# Reading a nanobody interface on centrosomal protein 97, swap by swap

A lone tyrosine stands out at this site. It sits on a mostly greasy helical face of centrosomal protein 97, offering an aromatic ring with a polar tip among leucine, isoleucine, valine and methionine. The binder is a nanobody, and both sequences are numbered straight along the chain.

Target: MGVSSLTPDNSGPTLDFSAQGLQKLEPNFPCQEDTHTLILDHNHIIKLEHLDKSHRLQQLSVANNRLVRVMGVSRLTELRVLNLPNNSIGYIEGLKDLVHLEWLNLAGNNIKVMVLYHMIKATFKANFLP

Starting binder: QVQLVESGGGLVQAGGSLRLSCAASGSIFRILAMGWYRQAPGKQRDFLAVISYEGRTDYADSVKGRFTISRDNAKNTAYLQMNSLKVEDTAVYYCAALALGRGIYDYWGQGTQVTVSS

Structure prediction before any mutation:
């Protein structure tokens, strides 16, 4: 069963596909250009994909899934809230361009502090070149 | 935006101790990680220690057991306790932070000199 056959809880700018047994997001996922909030909580999703066209998305919640890395969100440049607790995330990419991001929840994951260290290191050479 | 201010550097005899502080201020929702680095003249920057918001730490092998990083999340401040200092620890020490305000960016302090005399 693909997500295109699901009925979201809320009309308007919020789509809620919580607890739908989703294992992946299909290429024709029904998140439209005008969607502001997408909730995918309590599914079995292992990676975020096919969200490229959701340019207006301001809030993304993917709590209690099976994500192993933060990816697939780099083009969601309007994003203000990224809620990813209780996954298996151990690696992070694609947050650099989220210039409006003001809330990030990664509680209950497997993030090693050295992943965060490498994000700091990205500009170190520019700051210390004689 | 975010400013980092280091303090606590200075001159110390070999075998002694120093405690560095790094206070962050500005428009901050959360500092995801804070770290300490050092650079001696003519050498590359060396990673020393990093601590996450949740308190997870990691250290360079060269300072493990002698240096301890900690943080006070309420004050947005990180500390580096440096014990059993050696002449080889002489360097400028830099604080860095990965901070979420509007967007996620890394910030660096101006550095504080630590000189260890024999």
């Amino acid at each position: 069963m693909g997500v295109s056959s699901l009925t979201p809880d809320n009309s308007g700018p919020t789509l809620d596909f919580s607890a739908q047994g989703l294992q992946k997001l299909e290429p024709n996922f029904p998140c439209q250009e005008d969607t502001h909030t997408l909730i995918l909580d309590h599914n079995h999703i292992i990676k975020l994909e096919h969200l490229d066209k959701s340019h207006r998305l301001q809030q993304l919640s993917v709590a209690n899934n099976r994500l192993v890395r933060v990816m697939g969100v780099s083009r969601l440049t309007e994003l203000r809230v990224l809620n990813l607790p209780n996954n298996s995330i151990g690696y992070i990419e694609g947050l650099k361009d989220l210039v409006h991001l003001e809330w990030l929840n990664l509680a209950g994951n497997n993030i090693k502090v050295m992943v965060l260290y490498h994000m700091i290191k990205a500009t170190f050479k520019a700051n210390f070149l004689p | 935006q975010v400013q980092l201010v280091e303090s606590g550097g200075g001159l110390v005899q070999a075998g002694g101790s120093l405690r560095l502080s790094c206070a962050a201020s500005g428009s901050i929702f959360r500092i995801l990680a804070m770290g300490w680095y050092r650079q001696a003249p003519g050498k590359q920057r060396d990673f020393l220690a990093v601590i996450s918001y949740e308190g997870r730490t990691d250290y360079a092998d060269s300072v493990k057991g002698r240096f301890t990083i900690s943080r006070d999340n309420a004050k947005n401040t990180a500390y580096l306790q440096m014990n059993s200092l050696k002449v080889e620890d002489t360097a400028v020490y830099y604080c860095a932070a990965l901070a979420l305000g509007r967007g996620i960016y890394d910030y660096w302090g101006q550095g504080t000199q630590v000189t260890v005399s024999s």

That tyrosine is the target's Y117. In the starting model it is covered by the binder's Y37, F47 and V50. The binder's CDR3 does much of the rest: L98 lies against L116, M119 and I120, L100 covers the stretch from L101 to L104, and D106 hydrogen-bonds to T123. On the framework, R45 and W108 reach the greasy F124.

Everything here, structures and outcomes alike, comes from computation; nobody has tested any of it at the bench. Each candidate is a set of swaps made on the template, meaning the best design so far.

## 1. R56N/D58E/I104L

Swap in R56N/D58E/I104L and the binder is predicted to end up stronger, so all three become part of the template. In CDR2, R56 only grazes N109, I111 and V113, and N56 keeps just the graze with V113. E58 still covers M114 and now V113 too, perhaps because glutamate keeps the charge on a longer side chain. In CDR3, I104 sits against L95 and L101, while L104 makes only light contact with L95, L104 and M119 of the target. Nearby, Y105 gains a hydrogen bond to the backbone of K96. The gain can't be pinned on one swap.

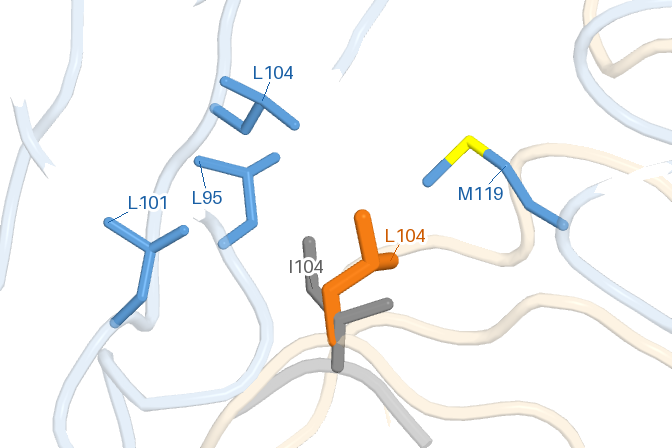
Close-up of I104L, with the old side chain gray, the new one orange, and target residues L95, L101, L104 and M119 blue. In every panel, a dashed line is a polar contact in that particular model; a bond that most other predictions lack is treated as absent in the text.

## 2. L104I/Y105G/D106S

If L104I/Y105G/D106S is made, binding to the target is likely to be far poorer, and the template stays put. All three are in CDR3. I104 does settle against L95, and S106 still hydrogen-bonds to T123, adds a bond to the backbone of I120 and keeps touching I120. But G105 loses Y105's hydrogen bond to K96. Glycine has no side chain to fill that spot, which is probably part of the problem, though the swaps came together.

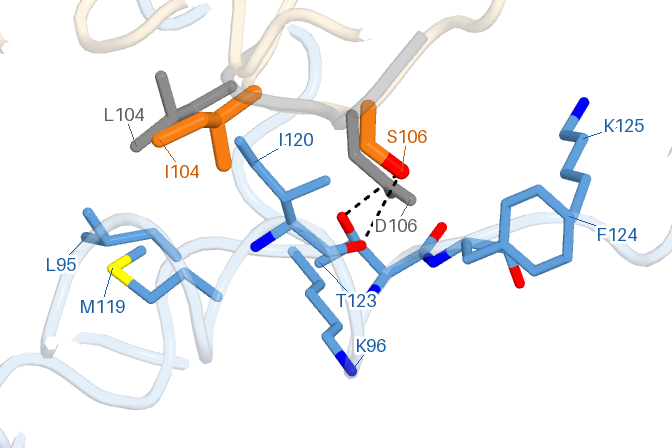
Close-up of L104I and D106S beside target residues L95, K96, M119, I120, T123, F124 and K125.

## 3. L98N/Y105K/Y107L

L98N/Y105K/Y107L — predicted call: much worse. The template is unchanged. In it, L98 nestles against L116, M119 and I120, Y105 hydrogen-bonds to the backbone of K96, and Y107 has no lasting contact with the target. With the swaps in, the model can't place the binder reliably, so there are no new contacts to interpret. A likely contributor is N98, which puts a polar side chain where the target offers only greasy ones.

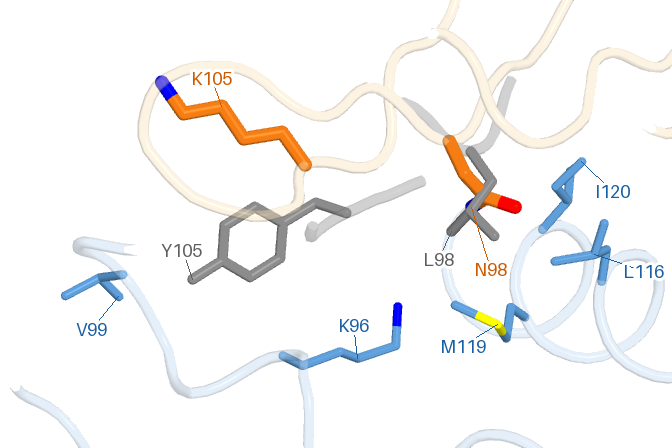
Close-up of L98N and Y105K beside target residues K96, V99, L116, M119 and I120.

## 4. L100N/G101Y/Y107G

Model says L100N/G101Y/Y107G greatly weakens the interface with the target, so the template carries on as is. L100 in CDR3 covers L101, E102, W103 and L104, its neighbour G101 brushes L101 and E102, and Y107 is idle. The candidate has no trustworthy pose. Polar N100 probably gives up greasy contact with L101 and L104, but bulky Y101 arrives at the same time and could matter as much.

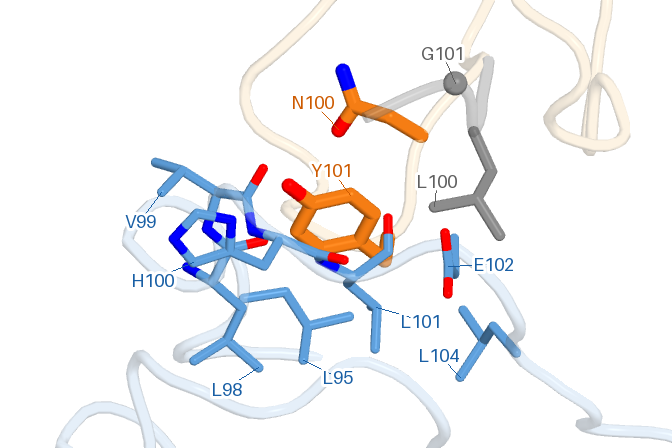
Close-up of L100N and G101Y, the variant laid onto the earlier design's pose, beside target residues L95, L98, V99, H100, L101, E102 and L104.

## 5. R30S/N56E/Y105N

Swap in R30S/N56E/Y105N and the binder is expected to end up stronger, so these three join the template. In CDR1, R30 only grazed the target's L104, and S30 touches nothing lasting. In CDR2, E56 now lies on V113 and hydrogen-bonds to its backbone. In CDR3, N105 bonds to K96 itself rather than to its backbone. The binder's L104 also pairs backbone to backbone with L95 and sits against it, which may help offset L100's lost contacts with E102, W103 and L104. Which swap earns the gain is not resolved.

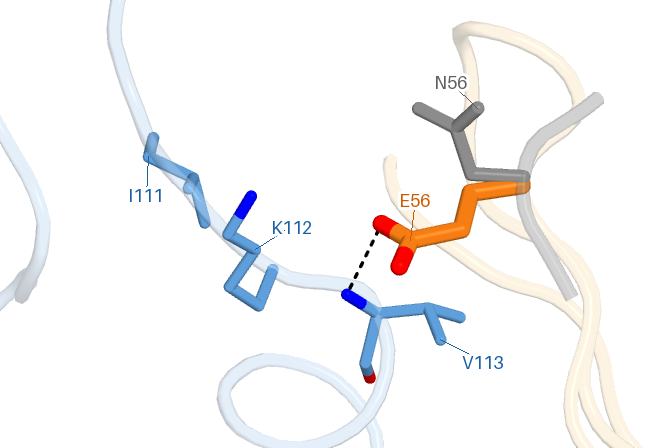
Close-up of N56E beside target residues I111, K112 and V113.

## 6. E58R/L98P/L100W

If E58R/L98P/L100W is made, binding is likely to be far poorer, and the template holds. E58 covers M114, L98 fills the space by L116, M119 and I120, and L100 rests on L101. The model finds no dependable pose for the candidate. Proline is rigid and smaller than leucine, so P98 probably fills that greasy patch less well, but R58 and W100 are equally open to suspicion.

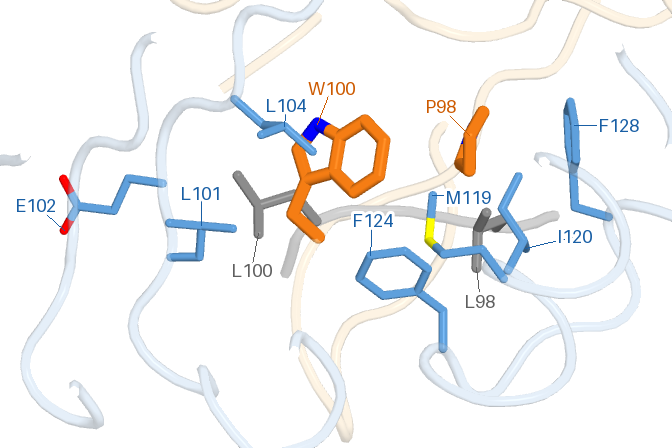
Close-up of L98P and L100W beside target residues L101, E102, L104, M119, I120, F124 and F128.

## 7. Y53G/L104I/D106E

Y53G/L104I/D106E — predicted call: much worse. The template remains. Y53 in CDR2 hydrogen-bonds to the backbone of L106 and lies on L116; G53 does neither, having no side chain to do it with, and that likely hurts. I104 still touches L95 but loses the backbone pairing. E106 keeps all of D106's contacts with I120 and T123. L100 regains E102 and W103, while L32 comes off L116 and N105 lets go of K96.

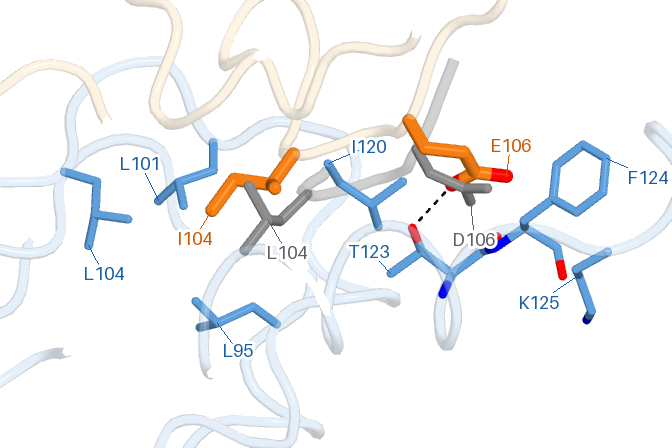
Close-up of L104I and D106E beside target residues L95, L101, L104, I120, T123, F124 and K125.

## 8. Y53E/E56F/L100W

Model says Y53E/E56F/L100W greatly weakens the interface with the target, and the template is kept. These swaps touch Y53 (bonded to L106, resting on L116), E56 (bonded to V113's backbone) and L100 (against L101). No reliable pose comes out. E53 would probably set a negative charge beside greasy L116, a poor match, but the blame can't be divided.

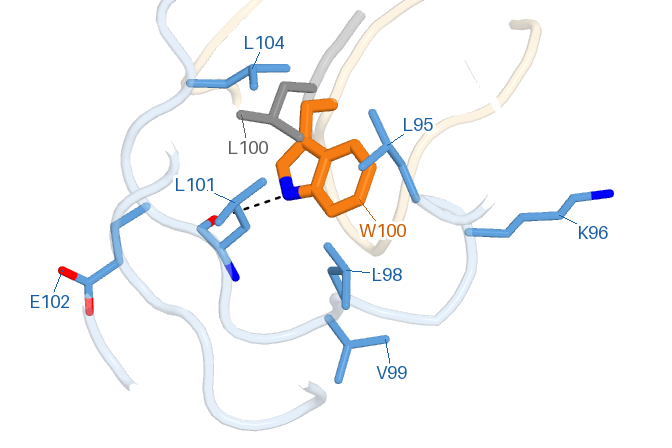
Close-up of L100W beside target residues L95, K96, L98, V99, L101, E102 and L104.

## 9. T57S/L100Q/N105G

Swap in T57S/L100Q/N105G and the binder is predicted to end up far weaker, so the template stays. S57 grazes V113 just as T57 did. Q100 keeps L101 and even gains a hydrogen bond to the backbone of L98, while G105 loses the one to K96. One possible reason is that polar Q100 suits this leucine-rich stretch less well than L100, extra bond or not.

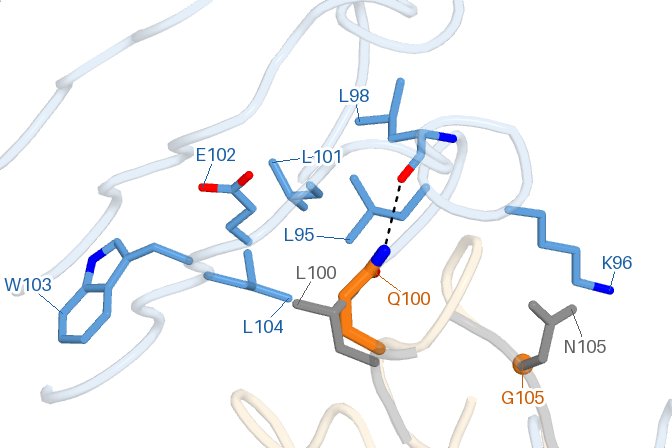
Close-up of L100Q and N105G beside target residues L95, K96, L98, L101, E102, W103 and L104.

## 10. E56W/L104I/D106E

If E56W/L104I/D106E is made, binding to the target is likely to be far poorer; the template is untouched. The whole binder shifts. W56 trades V113 for K112, V115 and L116, I104 moves from L95 to I92, and E106 merely skims H118, A122 and T123. A33 leaves L116 and Y37 leaves Y117. The large tryptophan may be what pushes the binder over, though no single-swap candidate shows it.

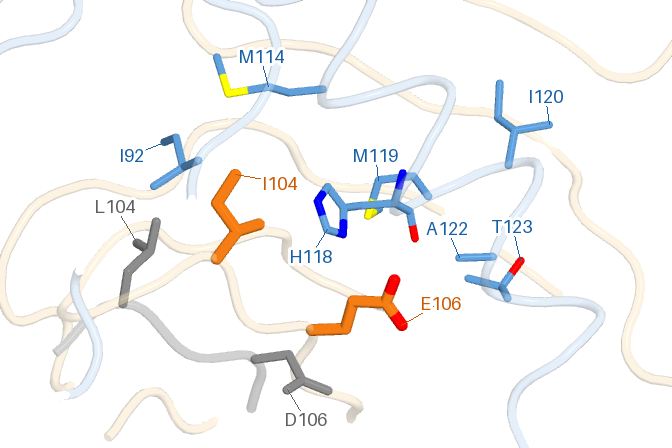
Close-up of L104I and D106E beside target residues I92, M114, H118, M119, I120, A122 and T123.

## 11. L32F/R102V/L104K

L32F/R102V/L104K — predicted call: much worse. The template continues. F32 in CDR1 still meets L116. In CDR3, R102 lies along V99, but V102 only skims V99 and F124. K104 loses its pairing with L95, and its backbone bonds to K121 instead, in a different pose. A charged lysine is probably a poor stand-in for leucine beside greasy L95.

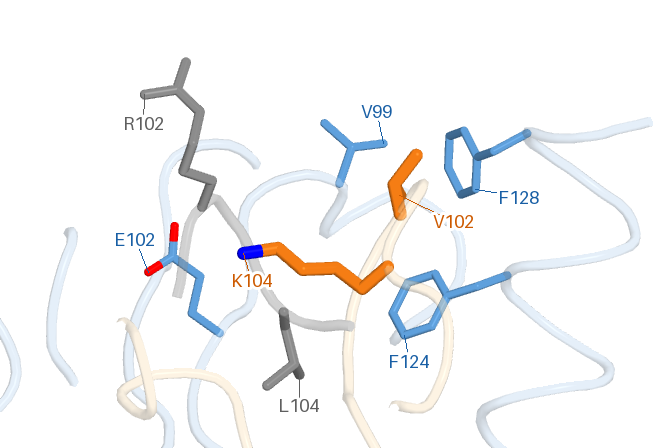
Close-up of R102V and L104K, the old binder laid onto the new pose, beside target residues V99, E102, F124 and F128.

## 12. E54D/E56S/G101S

Model says E54D/E56S/G101S leaves the interface with the target about as strong as before, so the template is not replaced. D54 drops E54's light touch on A107 and G108. S56 loses the hydrogen bond to V113 and only grazes it. S101 brushes V99 and L101 exactly as G101 did, and N105 loses K96. The lost contacts would suggest a penalty, and they don't explain why none is predicted. Perhaps these polar contacts near the edge are worth little.

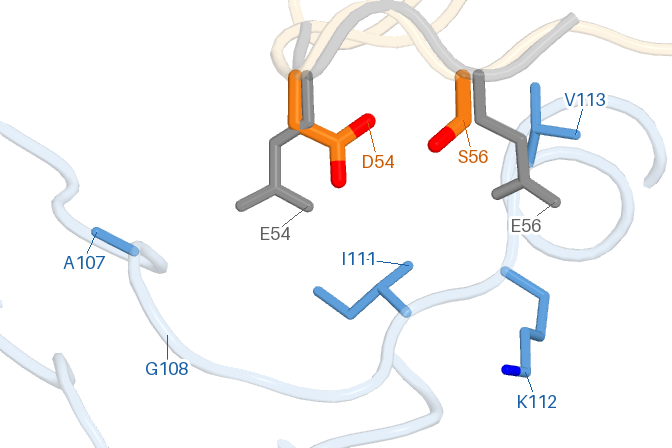
Close-up of E54D and E56S beside target residues A107, G108, I111, K112 and V113.

## 13. Y53N/L100I/R102Y

Swap in Y53N/L100I/R102Y and the binder is expected to end up far weaker, leaving the template in place. Y53 holds L106 and L116, L100 rests on L101, and R102 lies on V99. The candidate yields no pose worth reading. N53 is smaller and lacks the aromatic ring, so it probably covers L116 less well, but the other two swaps may share the cost.

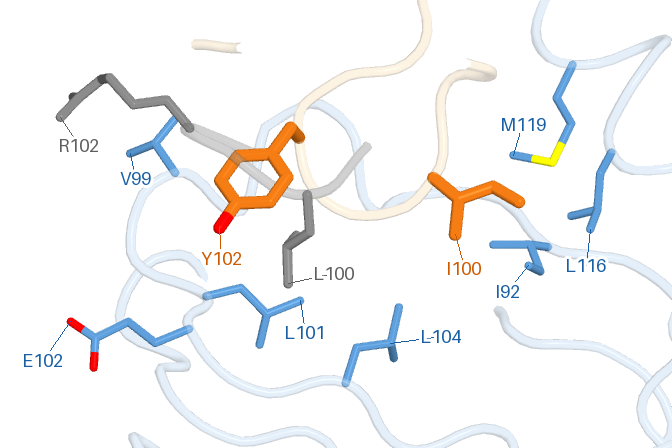
Close-up of L100I and R102Y, the variant laid onto the earlier design's pose, beside target residues I92, V99, L101, E102, L104, L116 and M119.

## 14. F29S/L32P/G101S

If F29S/L32P/G101S is made, binding is likely to be far poorer, and the template stands. In CDR1, F29 covers E102 and L32 covers L116; S29 and P32 only skim them. S101 loses its light contacts, and the binder's L104 comes away from L95. G101S also features in candidate 12, which holds level, so suspicion leans towards the CDR1 pair, whose smaller side chains probably cover less of the target.

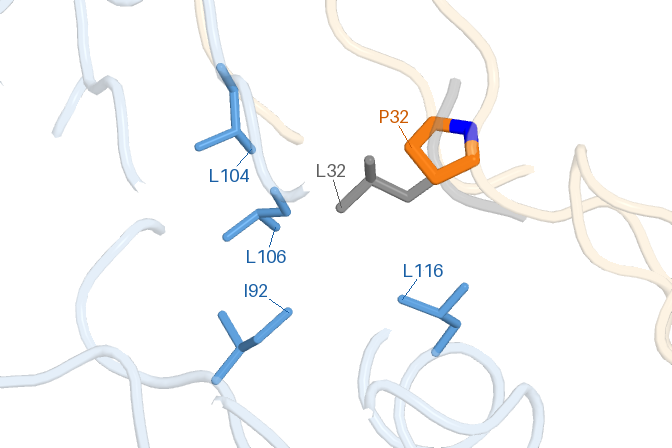
Close-up of L32P beside target residues I92, L104, L106 and L116.

## 15. L104V/N105L/D106E

L104V/N105L/D106E — predicted call: much worse. The template is retained. These three neighbours hold L95, K96, and I120 with T123, in that order. The model gives no reliable pose. V104 is shorter than leucine and probably fills the space by L95 less fully, but the swaps can't be separated.

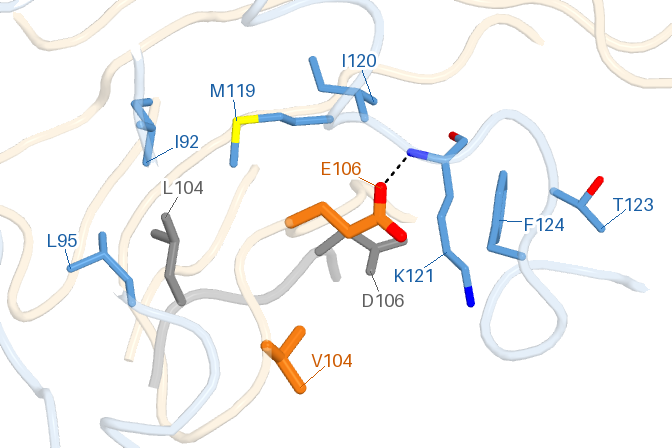
Close-up of L104V and D106E beside target residues I92, L95, M119, I120, K121, T123 and F124.

## 16. F29E/A33I/E56M

Model says F29E/A33I/E56M greatly weakens the interface with the target, so the template is kept. I33 gains contact, reaching V113 and Y117 as well as L116. E29 merely skims E102 and W103, and M56 only grazes I111 and V113. L104 loses its backbone pairing and N105 its bond to K96. E29 also brings a negative charge up to the target's own E102, a likely source of repulsion.

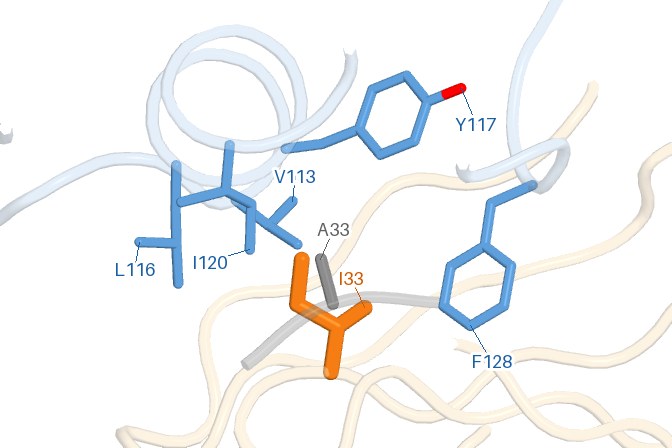
Close-up of A33I beside target residues V113, L116, Y117, I120 and F128.

## 17. A33V/Y53V/L100F

Swap in A33V/Y53V/L100F and the binder is predicted to end up far weaker; the template is unchanged. A33 sits on L116, Y53 on L116 with its bond to L106, and L100 on L101. No dependable pose emerges. V53 can't make a side-chain hydrogen bond, so the link to L106 is probably lost, though all three swaps remain suspects.

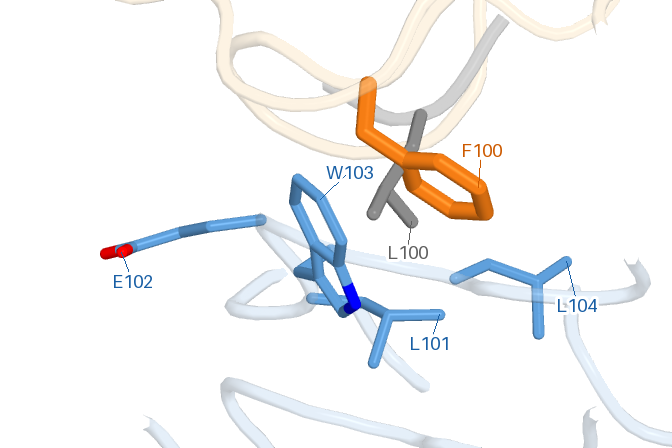
Close-up of L100F beside target residues L101, E102, W103 and L104.

## 18. E54T/L100W/N105D

If E54T/L100W/N105D is made, binding to the target is likely to be far poorer, and the template stays. On paper the local contacts improve: W100 covers L95, L101 and L104, and D105 forms a salt bridge with K96. Yet R102 leaves V99, W108 leaves F124, and the binder's L104 loses its pairing with L95. The bulk of W100 may be what disturbs its neighbours.

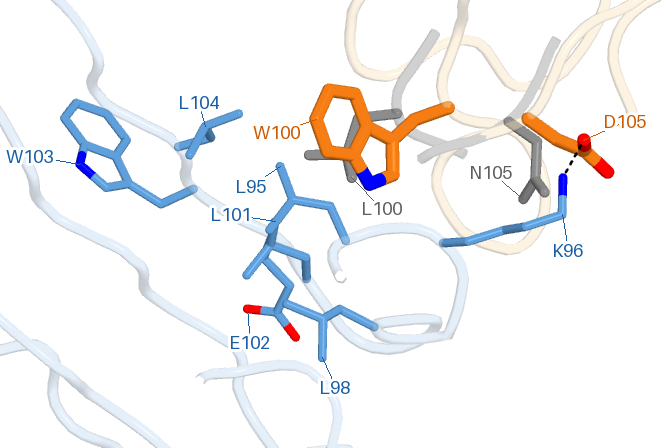
Close-up of L100W and N105D beside target residues L95, K96, L98, L101, E102, W103 and L104.

## The best design, and what this target wants

The overall best is the template set by candidate 5: the starting binder plus R30S, R56E, D58E, I104L and Y105N. It is predicted to bind far better than the start.

Final binder: QVQLVESGGGLVQAGGSLRLSCAASGSIFSILAMGWYRQAPGKQRDFLAVISYEGETEYADSVKGRFTISRDNAKNTAYLQMNSLKVEDTAVYYCAALALGRGLNDYWGQGTQVTVSS

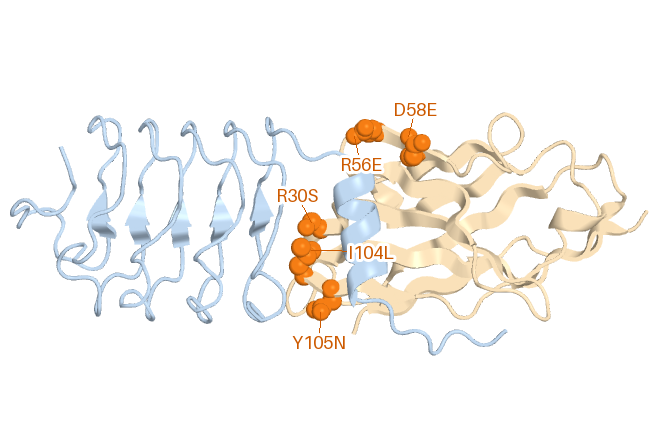
The whole final complex, target pale blue and binder pale orange, with the side chains that differ from the start as orange spheres.

The predictions favor a greasy core facing the helix. L98 belongs against L116, M119 and I120, and both replacements, asparagine and proline, come out far worse. L100 is best left as leucine: polar, aromatic and even isoleucine versions all fail, always in company. Leucine also looks best at 104, where isoleucine, valine and lysine each appear only in losing sets once leucine is in place.

Y53 pairs an aromatic ring for L116 with a hydrogen bond to L106, and glycine, glutamate, asparagine and valine all do badly there, again never alone. D106 is worth keeping for T123; glutamate can hold the same contacts, but every set containing it loses. Y37, F47 and V50 cover Y117, and R45 and W108 serve F124, but none of these five was varied, so their value is inferred from contacts alone.

The rim is more forgiving. E56 can become serine, alongside E54D and G101S, at no predicted cost, and the bond from N105 to K96 disappears in that same candidate. What to avoid is polar or oversized side chains in the core, and judging a swap by its own new contacts: W100, D105 and I33 all gain some, in candidates predicted to be far weaker.